Designing a minibinder against an IS200/IS605 family transposase

The target, a transposase from an Anaerolineales bacterium, has the sequence: MSLKGYHKLFVHLVWSTDERQPLIDAHEETVLYEALIAKAKALQCVPIAIGGMADHVHMLLAIKPSLAVSTLVQKLKGMSSRLMSSEISPGKAFRWQEGYGAFTVGPPEVAAVAHYVQNQKRHHNEGRLVDRWENW

The starting design is an 87-residue minibinder: MSVEEIENKLKEIKEELKEIGASKEVIDEVEELLKKIKEMPDKLSEEEKDEFEYGLDVLAYKLIKDGSPKNEEKKRKIIEKIFRILE

Predicted starting complex, target first:
Amino acid sequence: MSLKGYHKLFVHLVWSTDERQPLIDAHEETVLYEALIAKAKALQCVPIAIGGMADHVHMLLAIKPSLAVSTLVQKLKGMSSRLMSSEISPGKAFRWQEGYGAFTVGPPEVAAVAHYVQNQKRHHNEGRLVDRWENW
Amino acid sequence: MSVEEIENKLKEIKEELKEIGASKEVIDEVEELLKKIKEMPDKLSEEEKDEFEYGLDVLAYKLIKDGSPKNEEKKRKIIEKIFRILE
């Protein structure tokens, strides 16, 4: 008998390009984010927000309890790295940096974190950053 | 998961892609995956699963950028099915 219950489990994921090089242009970003969103949904997670800069990606997701966060990140980064280098931007030496940030998010904070993630360009342009989410 | 199960899911996906008006590039991609799976052994090694999963990722990507389909909700659902085939 499987245990089923109410669960509101949110994670804020962050990862960056190799050496934080600005490898993601605006056109590539659009397709990359669509692929990441679709893959996360296929893994039965609920993407709440996605954003980033040319050198990093933030995702806020509701996650299912049976999927390890490391597995989720591995599948998102693995899929997107191969797509970036082979399909989206062939001719760039695209790689993600090893590692990632993963932070728990309580339900009352979901809206504020979603806003931060969705407005990455503005936060970085205005220097209003949350250090622990940008430097892990 | 058996090769037969994967093949049947891809056939369903191909028909759904035709119904929503997917481009020739997308239809050709799913057909190439169908040819590949028919040539595979009855069971897939982890390495074979990884390489086939990447082929599915490419199909999903080509569908994502495909402007031909008009029904965006059905298109999105098919993309999720593609990513989920090997689960």

The site is a helical surface on the target, where nonpolar V31, A35, A38, A42, M79, L83 and I88 lie among charged and polar E34, K39, K41, K75, R82, S86 and E87. All structures and outcomes here come from computed models of the complex, not from measurements.

On the binder's third helix, E51, E53 and D57 form salt bridges to the target's basic residues, Y54 meets target R82 and S86, and V58, Y61 and I64 provide packing. On its fourth helix, F83 rests against target A38, K39, A42 and M79, while R84 hydrogen bonds to the backbone of target K41 and A42. Every mutation is in the binder, and each variant is built on and compared with the current lead, the best design so far.

Problem: What do E80I, in the fourth helix, and E87D, at the binder's tail, do to the starting design?

Solution: The variant is predicted to bind much more tightly and becomes the current lead. Binder E80 only grazes target K41 and A42, whereas I80 packs against both. Isoleucine plausibly suits the alanine's methyl group and the lysine's hydrocarbon stem. Binder residue 87 stays peripheral, and binder E51 loses its salt bridge to target R82. The new packing is the likeliest cause, though neither mutation is tested alone.

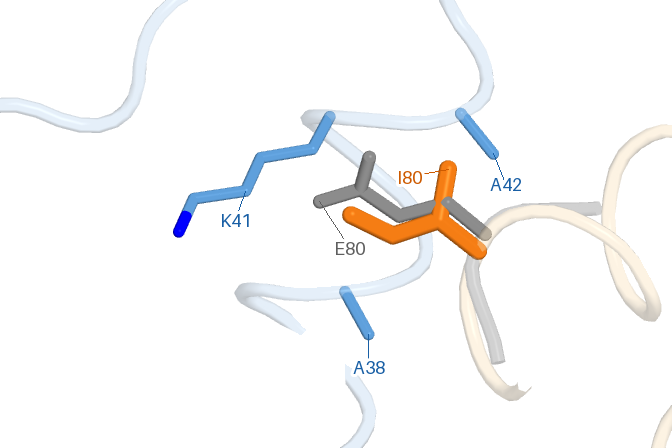
E80I beside target A38, K41 and A42, with the old side chain gray, the new one orange and target residues blue. Here and below, any dashes link polar atoms that lie close in one sampled model; the text goes by what most predictions agree on, which may be fewer bonds.

Problem: How does the lead respond to D57S in the third helix and F83M in the fourth?

Solution: It ranks lower, so neither is kept. Binder S57 touches target L83 but gives up the aspartate's salt bridge to target K39 and its packing on M79. Binder M83 retains target A38 and K39 while losing A42 and M79. A flexible methionine may cover this patch less well than an aromatic ring, but either mutation could be responsible.

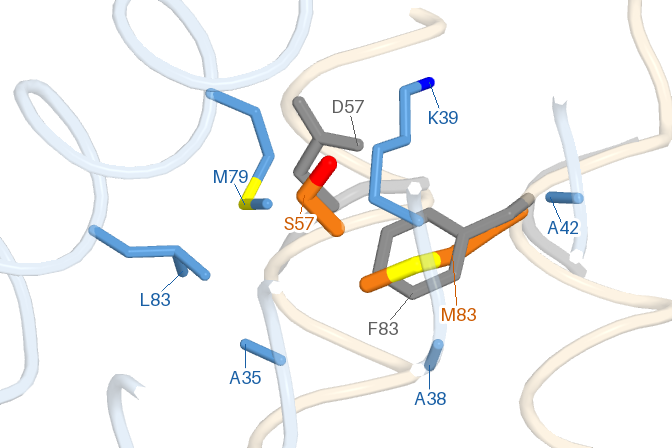
F83M and D57S with target A35, A38, K39, A42, M79 and L83.

Problem: What comes of I64M alone, in the third helix?

Solution: Predicted binding is much weaker, and the lead stands. Binder I64 packs against target E34 and A35, while methionine reaches only A35. Both side chains are nonpolar, so shape may be what matters, with the compact, branched isoleucine fitting better.

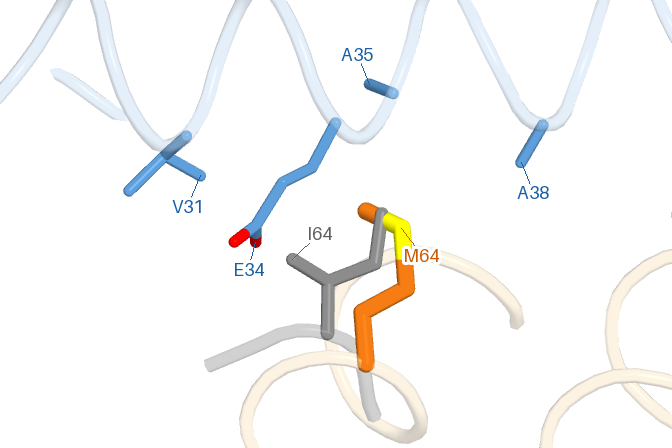
I64M near target V31, E34, A35 and A38.

Problem: How do D57E and F83V fare together?

Solution: The pair is predicted to diminish binding sharply and is dropped. Binder E57 preserves the aspartate's contacts with target K39 and M79. The small V83, however, keeps only target A42 from the phenylalanine's patch, and binder I80 slips off A42. Lost nonpolar coverage is the more likely cause, although the two mutations are not separated.

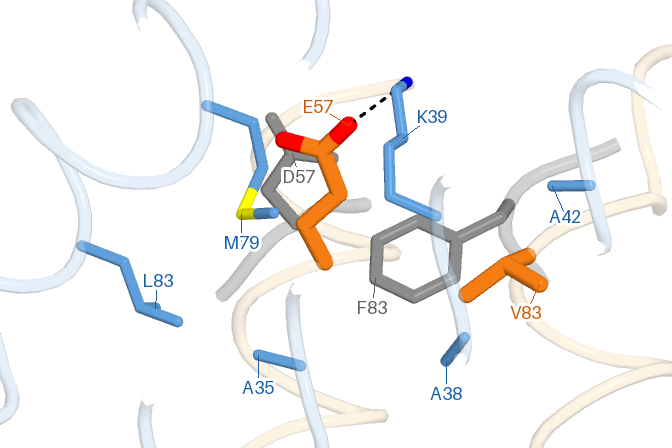
F83V and D57E with target A35, A38, K39, A42, M79 and L83.

Problem: What is the effect of K9D, a charge reversal in the first helix?

Solution: It is predicted to be helpful, and this variant becomes the current lead. Neither residue makes steady contact with the target. Elsewhere, binder D50 pairs with target R82, binder Y54 hydrogen bonds to target E87, and binder I80 reaches target A38. Meanwhile, salt bridges from binder E53 to target K75 and binder D57 to target K39 vanish, as does binder F83's contact with target A42. Added negative charge might suit a site with several basic residues, but the contacts do not explain the gain.

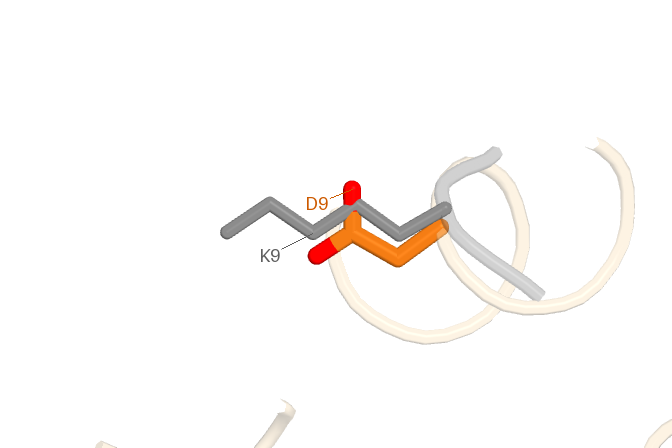
K9D, with no target residue close enough to be drawn.

Problem: What happens when E53Y, also in the third helix, accompanies I64M?

Solution: The variant ranks far lower and is set aside. Binder E53 pairs with target K39, whereas the uncharged tyrosine only brushes target K75 and R82. Binder Y54 also loses its hydrogen bonds to target S86 and E87. Binder M64 keeps both target E34 and A35 this time. Since I64M is unfavorable alone on the previous lead, the cost of E53Y is uncertain.

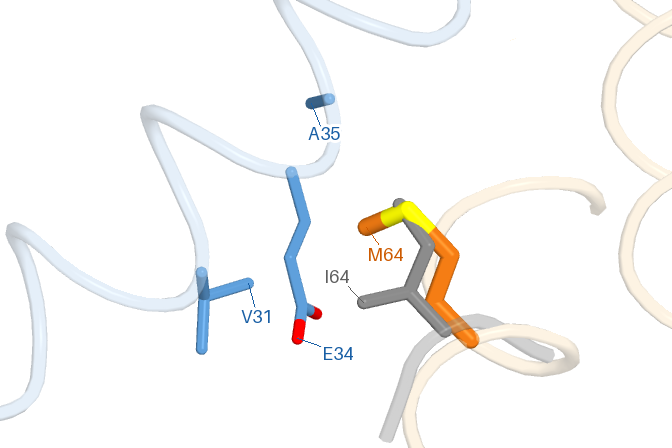
I64M beside target V31, E34 and A35.

Problem: And if I64M is paired with V58I, in the same helix?

Solution: The pair is predicted to be very harmful, leaving the lead unchanged. Binder I58 still packs on target E87, and M64 on target E34 and A35. Around them, target R82 trades binder D50 for E53 and D57, and binder Y54 loses its hydrogen bond to target E87. Altered side-chain shapes may shift the helix, but the mutated residues' own contacts show no clear cause.

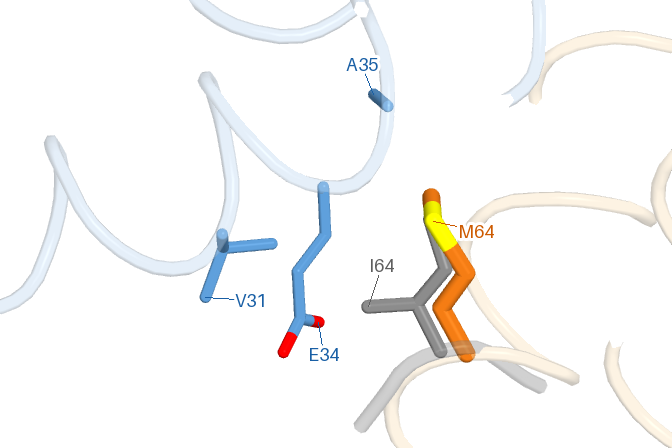
I64M and the neighboring target residues V31, E34 and A35.

Problem: What follows from V58E with D87N at the tail?

Solution: This variant is predicted to bind far more weakly and is not kept. Binder V58 packs on target E87, but glutamate loses that contact and only skims target R82. Repulsion between the two acids is a reasonable guess, and binder Y54 loses its hydrogen bonds too. Binder N87, like the aspartate, hardly meets the target, so suspicion falls mainly on V58E.

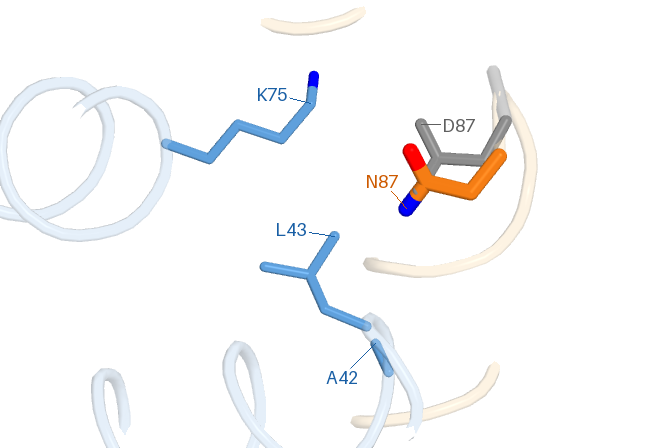
D87N with target A42, L43 and K75.

Problem: What do Y54D and F83Q, one on each contacting helix, do?

Solution: The variant ranks far below the lead and is discarded. In the lead, binder Y54 lies against target R82 and hydrogen bonds to S86 and E87, while binder F83 covers target A38, K39 and M79. With smaller polar groups replacing both rings, the model cannot place the binder reliably. Lost packing is a plausible reason, but there are no trustworthy new contacts to compare.

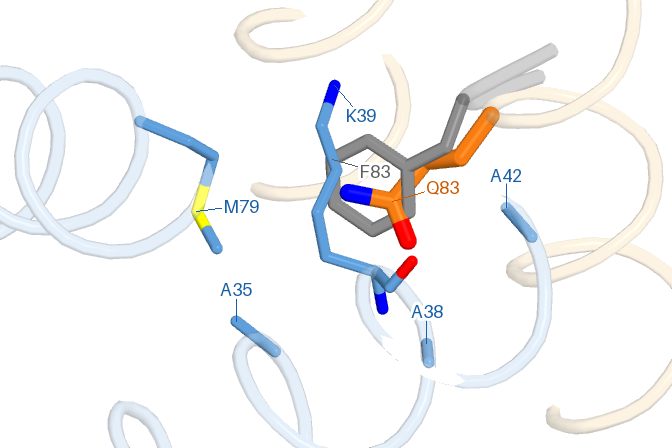
F83Q with target A35, A38, K39, A42 and M79.

Problem: How does I64M alone behave now that the lead carries K9D?

Solution: It is again predicted to diminish binding greatly, so isoleucine stays. Binder M64 retains target E34 and A35, so the earlier loss of E34 cannot be the general explanation. Packing from binder D57 to target L83 and from binder I80 to target A38 disappears, while some salt bridges return. A preference for isoleucine's shape fits every variant here, but remains an inference.

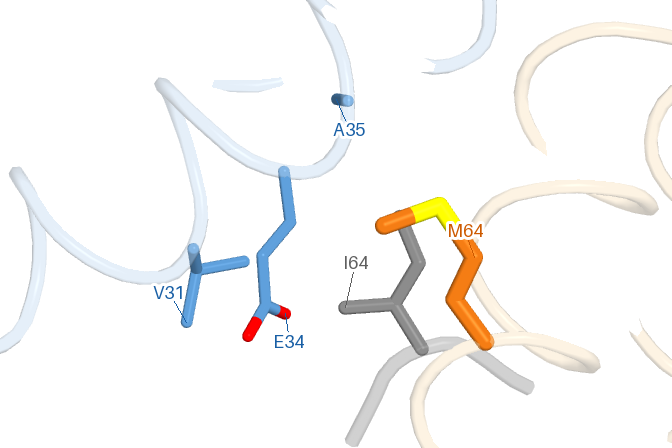
I64M shown against target V31, E34 and A35.

Problem: What does V58I do on its own?

Solution: Predicted binding is weaker, and valine is retained. Isoleucine still packs on target E87, but binder Y54 loses its hydrogen bond to that residue, and target R82 again switches from binder D50 to E53 and D57. One extra carbon may be enough to crowd this spot.

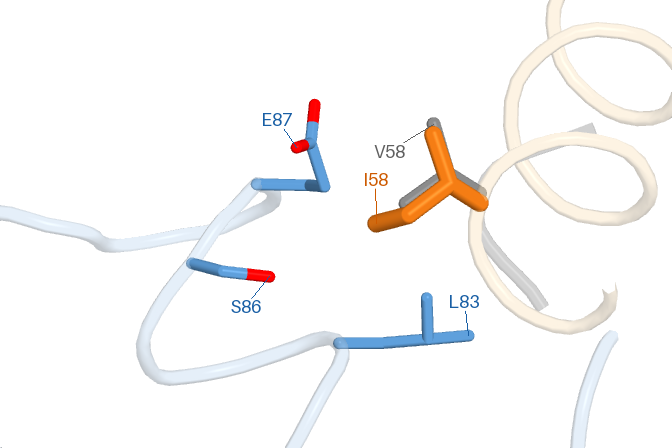
V58I near target L83, S86 and E87.

Problem: What is the result of combining Y54E with F83V?

Solution: The combination is predicted to be strongly harmful and is left behind. Once more, no dependable binding arrangement emerges. Glutamate could in principle pair with target R82, but it lacks tyrosine's flat face, and valine offers much less surface than phenylalanine. The loss cannot be divided between them.

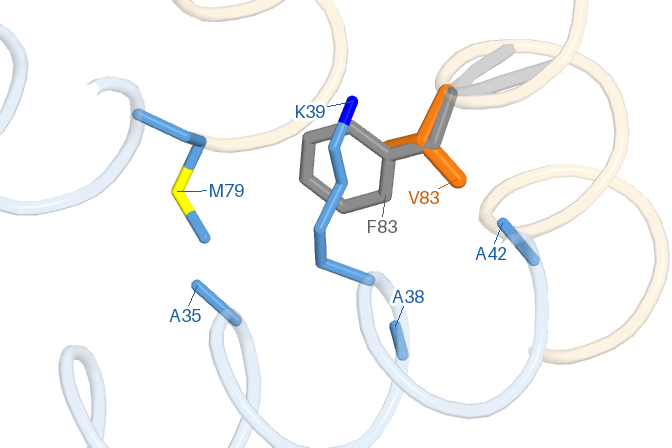
F83V with target A35, A38, K39, A42 and M79, the variant laid onto the earlier design's pose.

Problem: How does Y54L fare as a single mutation?

Solution: It ranks lower, so the lead keeps its tyrosine. Leucine still packs against target R82 but has no hydroxyl to hydrogen bond with target S86 or E87. Binder D50 also yields target R82 to binder E53 and D57. This suggests that nonpolar bulk does only part of tyrosine's job.

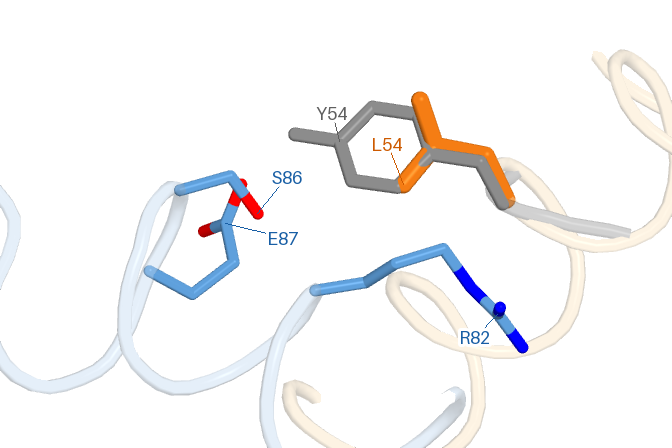
Y54L with target R82, S86 and E87.

Problem: What do D50E in the third helix and L86M near the tail bring?

Solution: Together they are predicted to boost binding, and the variant becomes the current lead. Binder E50 only grazes target R82, and binder E51 takes over the salt bridge that D50 made. Binder residue 86 has no steady target contact before or after, but nearby binder F83 gains packing on target A35. The benefit may be indirect, and neither mutation can claim it alone.

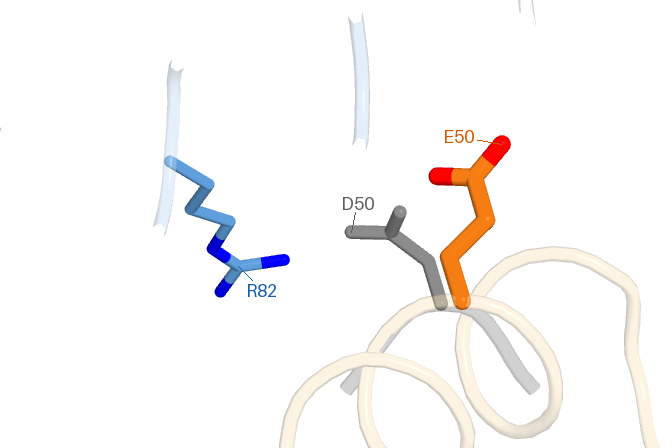
D50E beside target R82.

Problem: What happens with E53Y and K65L, both in the third helix?

Solution: The variant is predicted to bind much more weakly and is not carried forward. Binder L65 gains nonpolar packing on target V31, where lysine had no steady contact. Binder Y53, though, loses the salt bridge to target K39 and finds no stable partner, and binder Y54 lets go of target S86. Both E53Y variants show these losses, which points toward that mutation without isolating it.

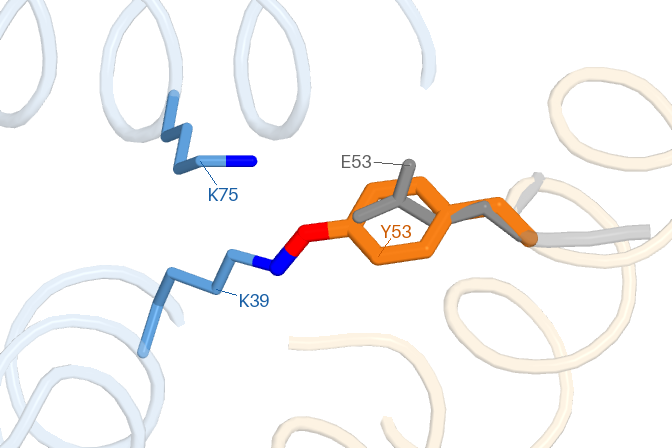
E53Y with target K39 and K75.

Problem: How do I79F and R84Q, both in the fourth helix, affect the design?

Solution: The variant ranks far lower, and the lead is unchanged. In the lead, binder I79 only just reaches target A38, while binder R84 packs on target A42 and hydrogen bonds to the backbone of K41 and A42. The variant has no reliably modelled position on the target. The shorter, neutral glutamine may miss those backbone groups, or the bulky phenylalanine may disturb the helix's packing.

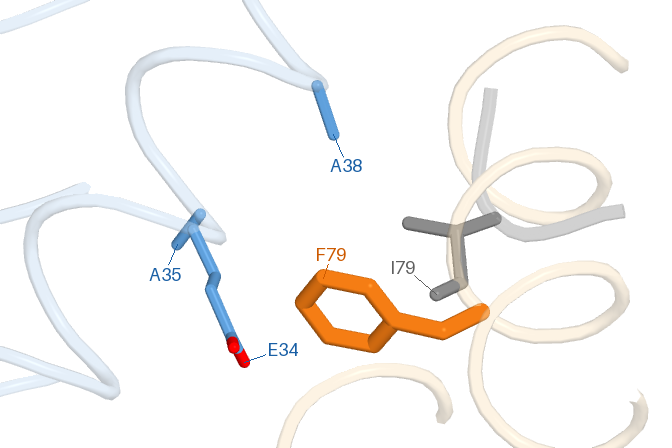
I79F near target E34, A35 and A38.

The best design overall carries K9D, D50E, E80I, L86M and E87D. It ranks far above the start, and its interface is predicted with confidence. Its sequence is: MSVEEIENDLKEIKEELKEIGASKEVIDEVEELLKKIKEMPDKLSEEEKEEFEYGLDVLAYKLIKDGSPKNEEKKRKIIIKIFRIMD

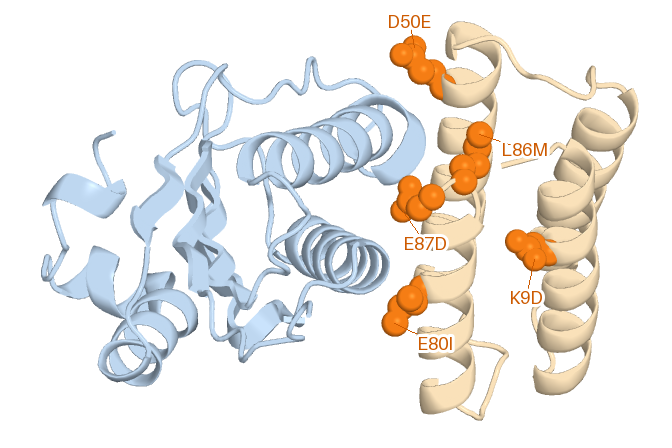
The whole final complex, with the target pale blue, the binder pale orange and side chains that differ from the start as orange spheres.

For this target, the predictions favor close packing from the binder's third and fourth helices, supported by a few polar contacts. Single mutations give the clearest guidance: tyrosine over leucine at binder position 54, against target R82 and S86; valine over isoleucine at 58, against target E87; and isoleucine over methionine at 64, against target E34 and A35. Aspartate at binder position 9 is also favored, for reasons that remain unclear.

Paired mutations suggest, less firmly, that the binder needs nonpolar I80 against target A38, K41 and A42, aromatic F83 across target A35, A38, K39 and M79, and long, basic R84 to reach the target's backbone. Binder Y61 packs on target V31, L83, E87 and I88 but is never varied. Acids at binder positions 51 and 53 complement target R82 and K39, although salt bridges shift often and new ones do not guarantee a higher rank. The predictions argue against replacing both binder Y54 and F83 with small or polar residues, placing an acid at binder position 58, or trading binder E53 for tyrosine.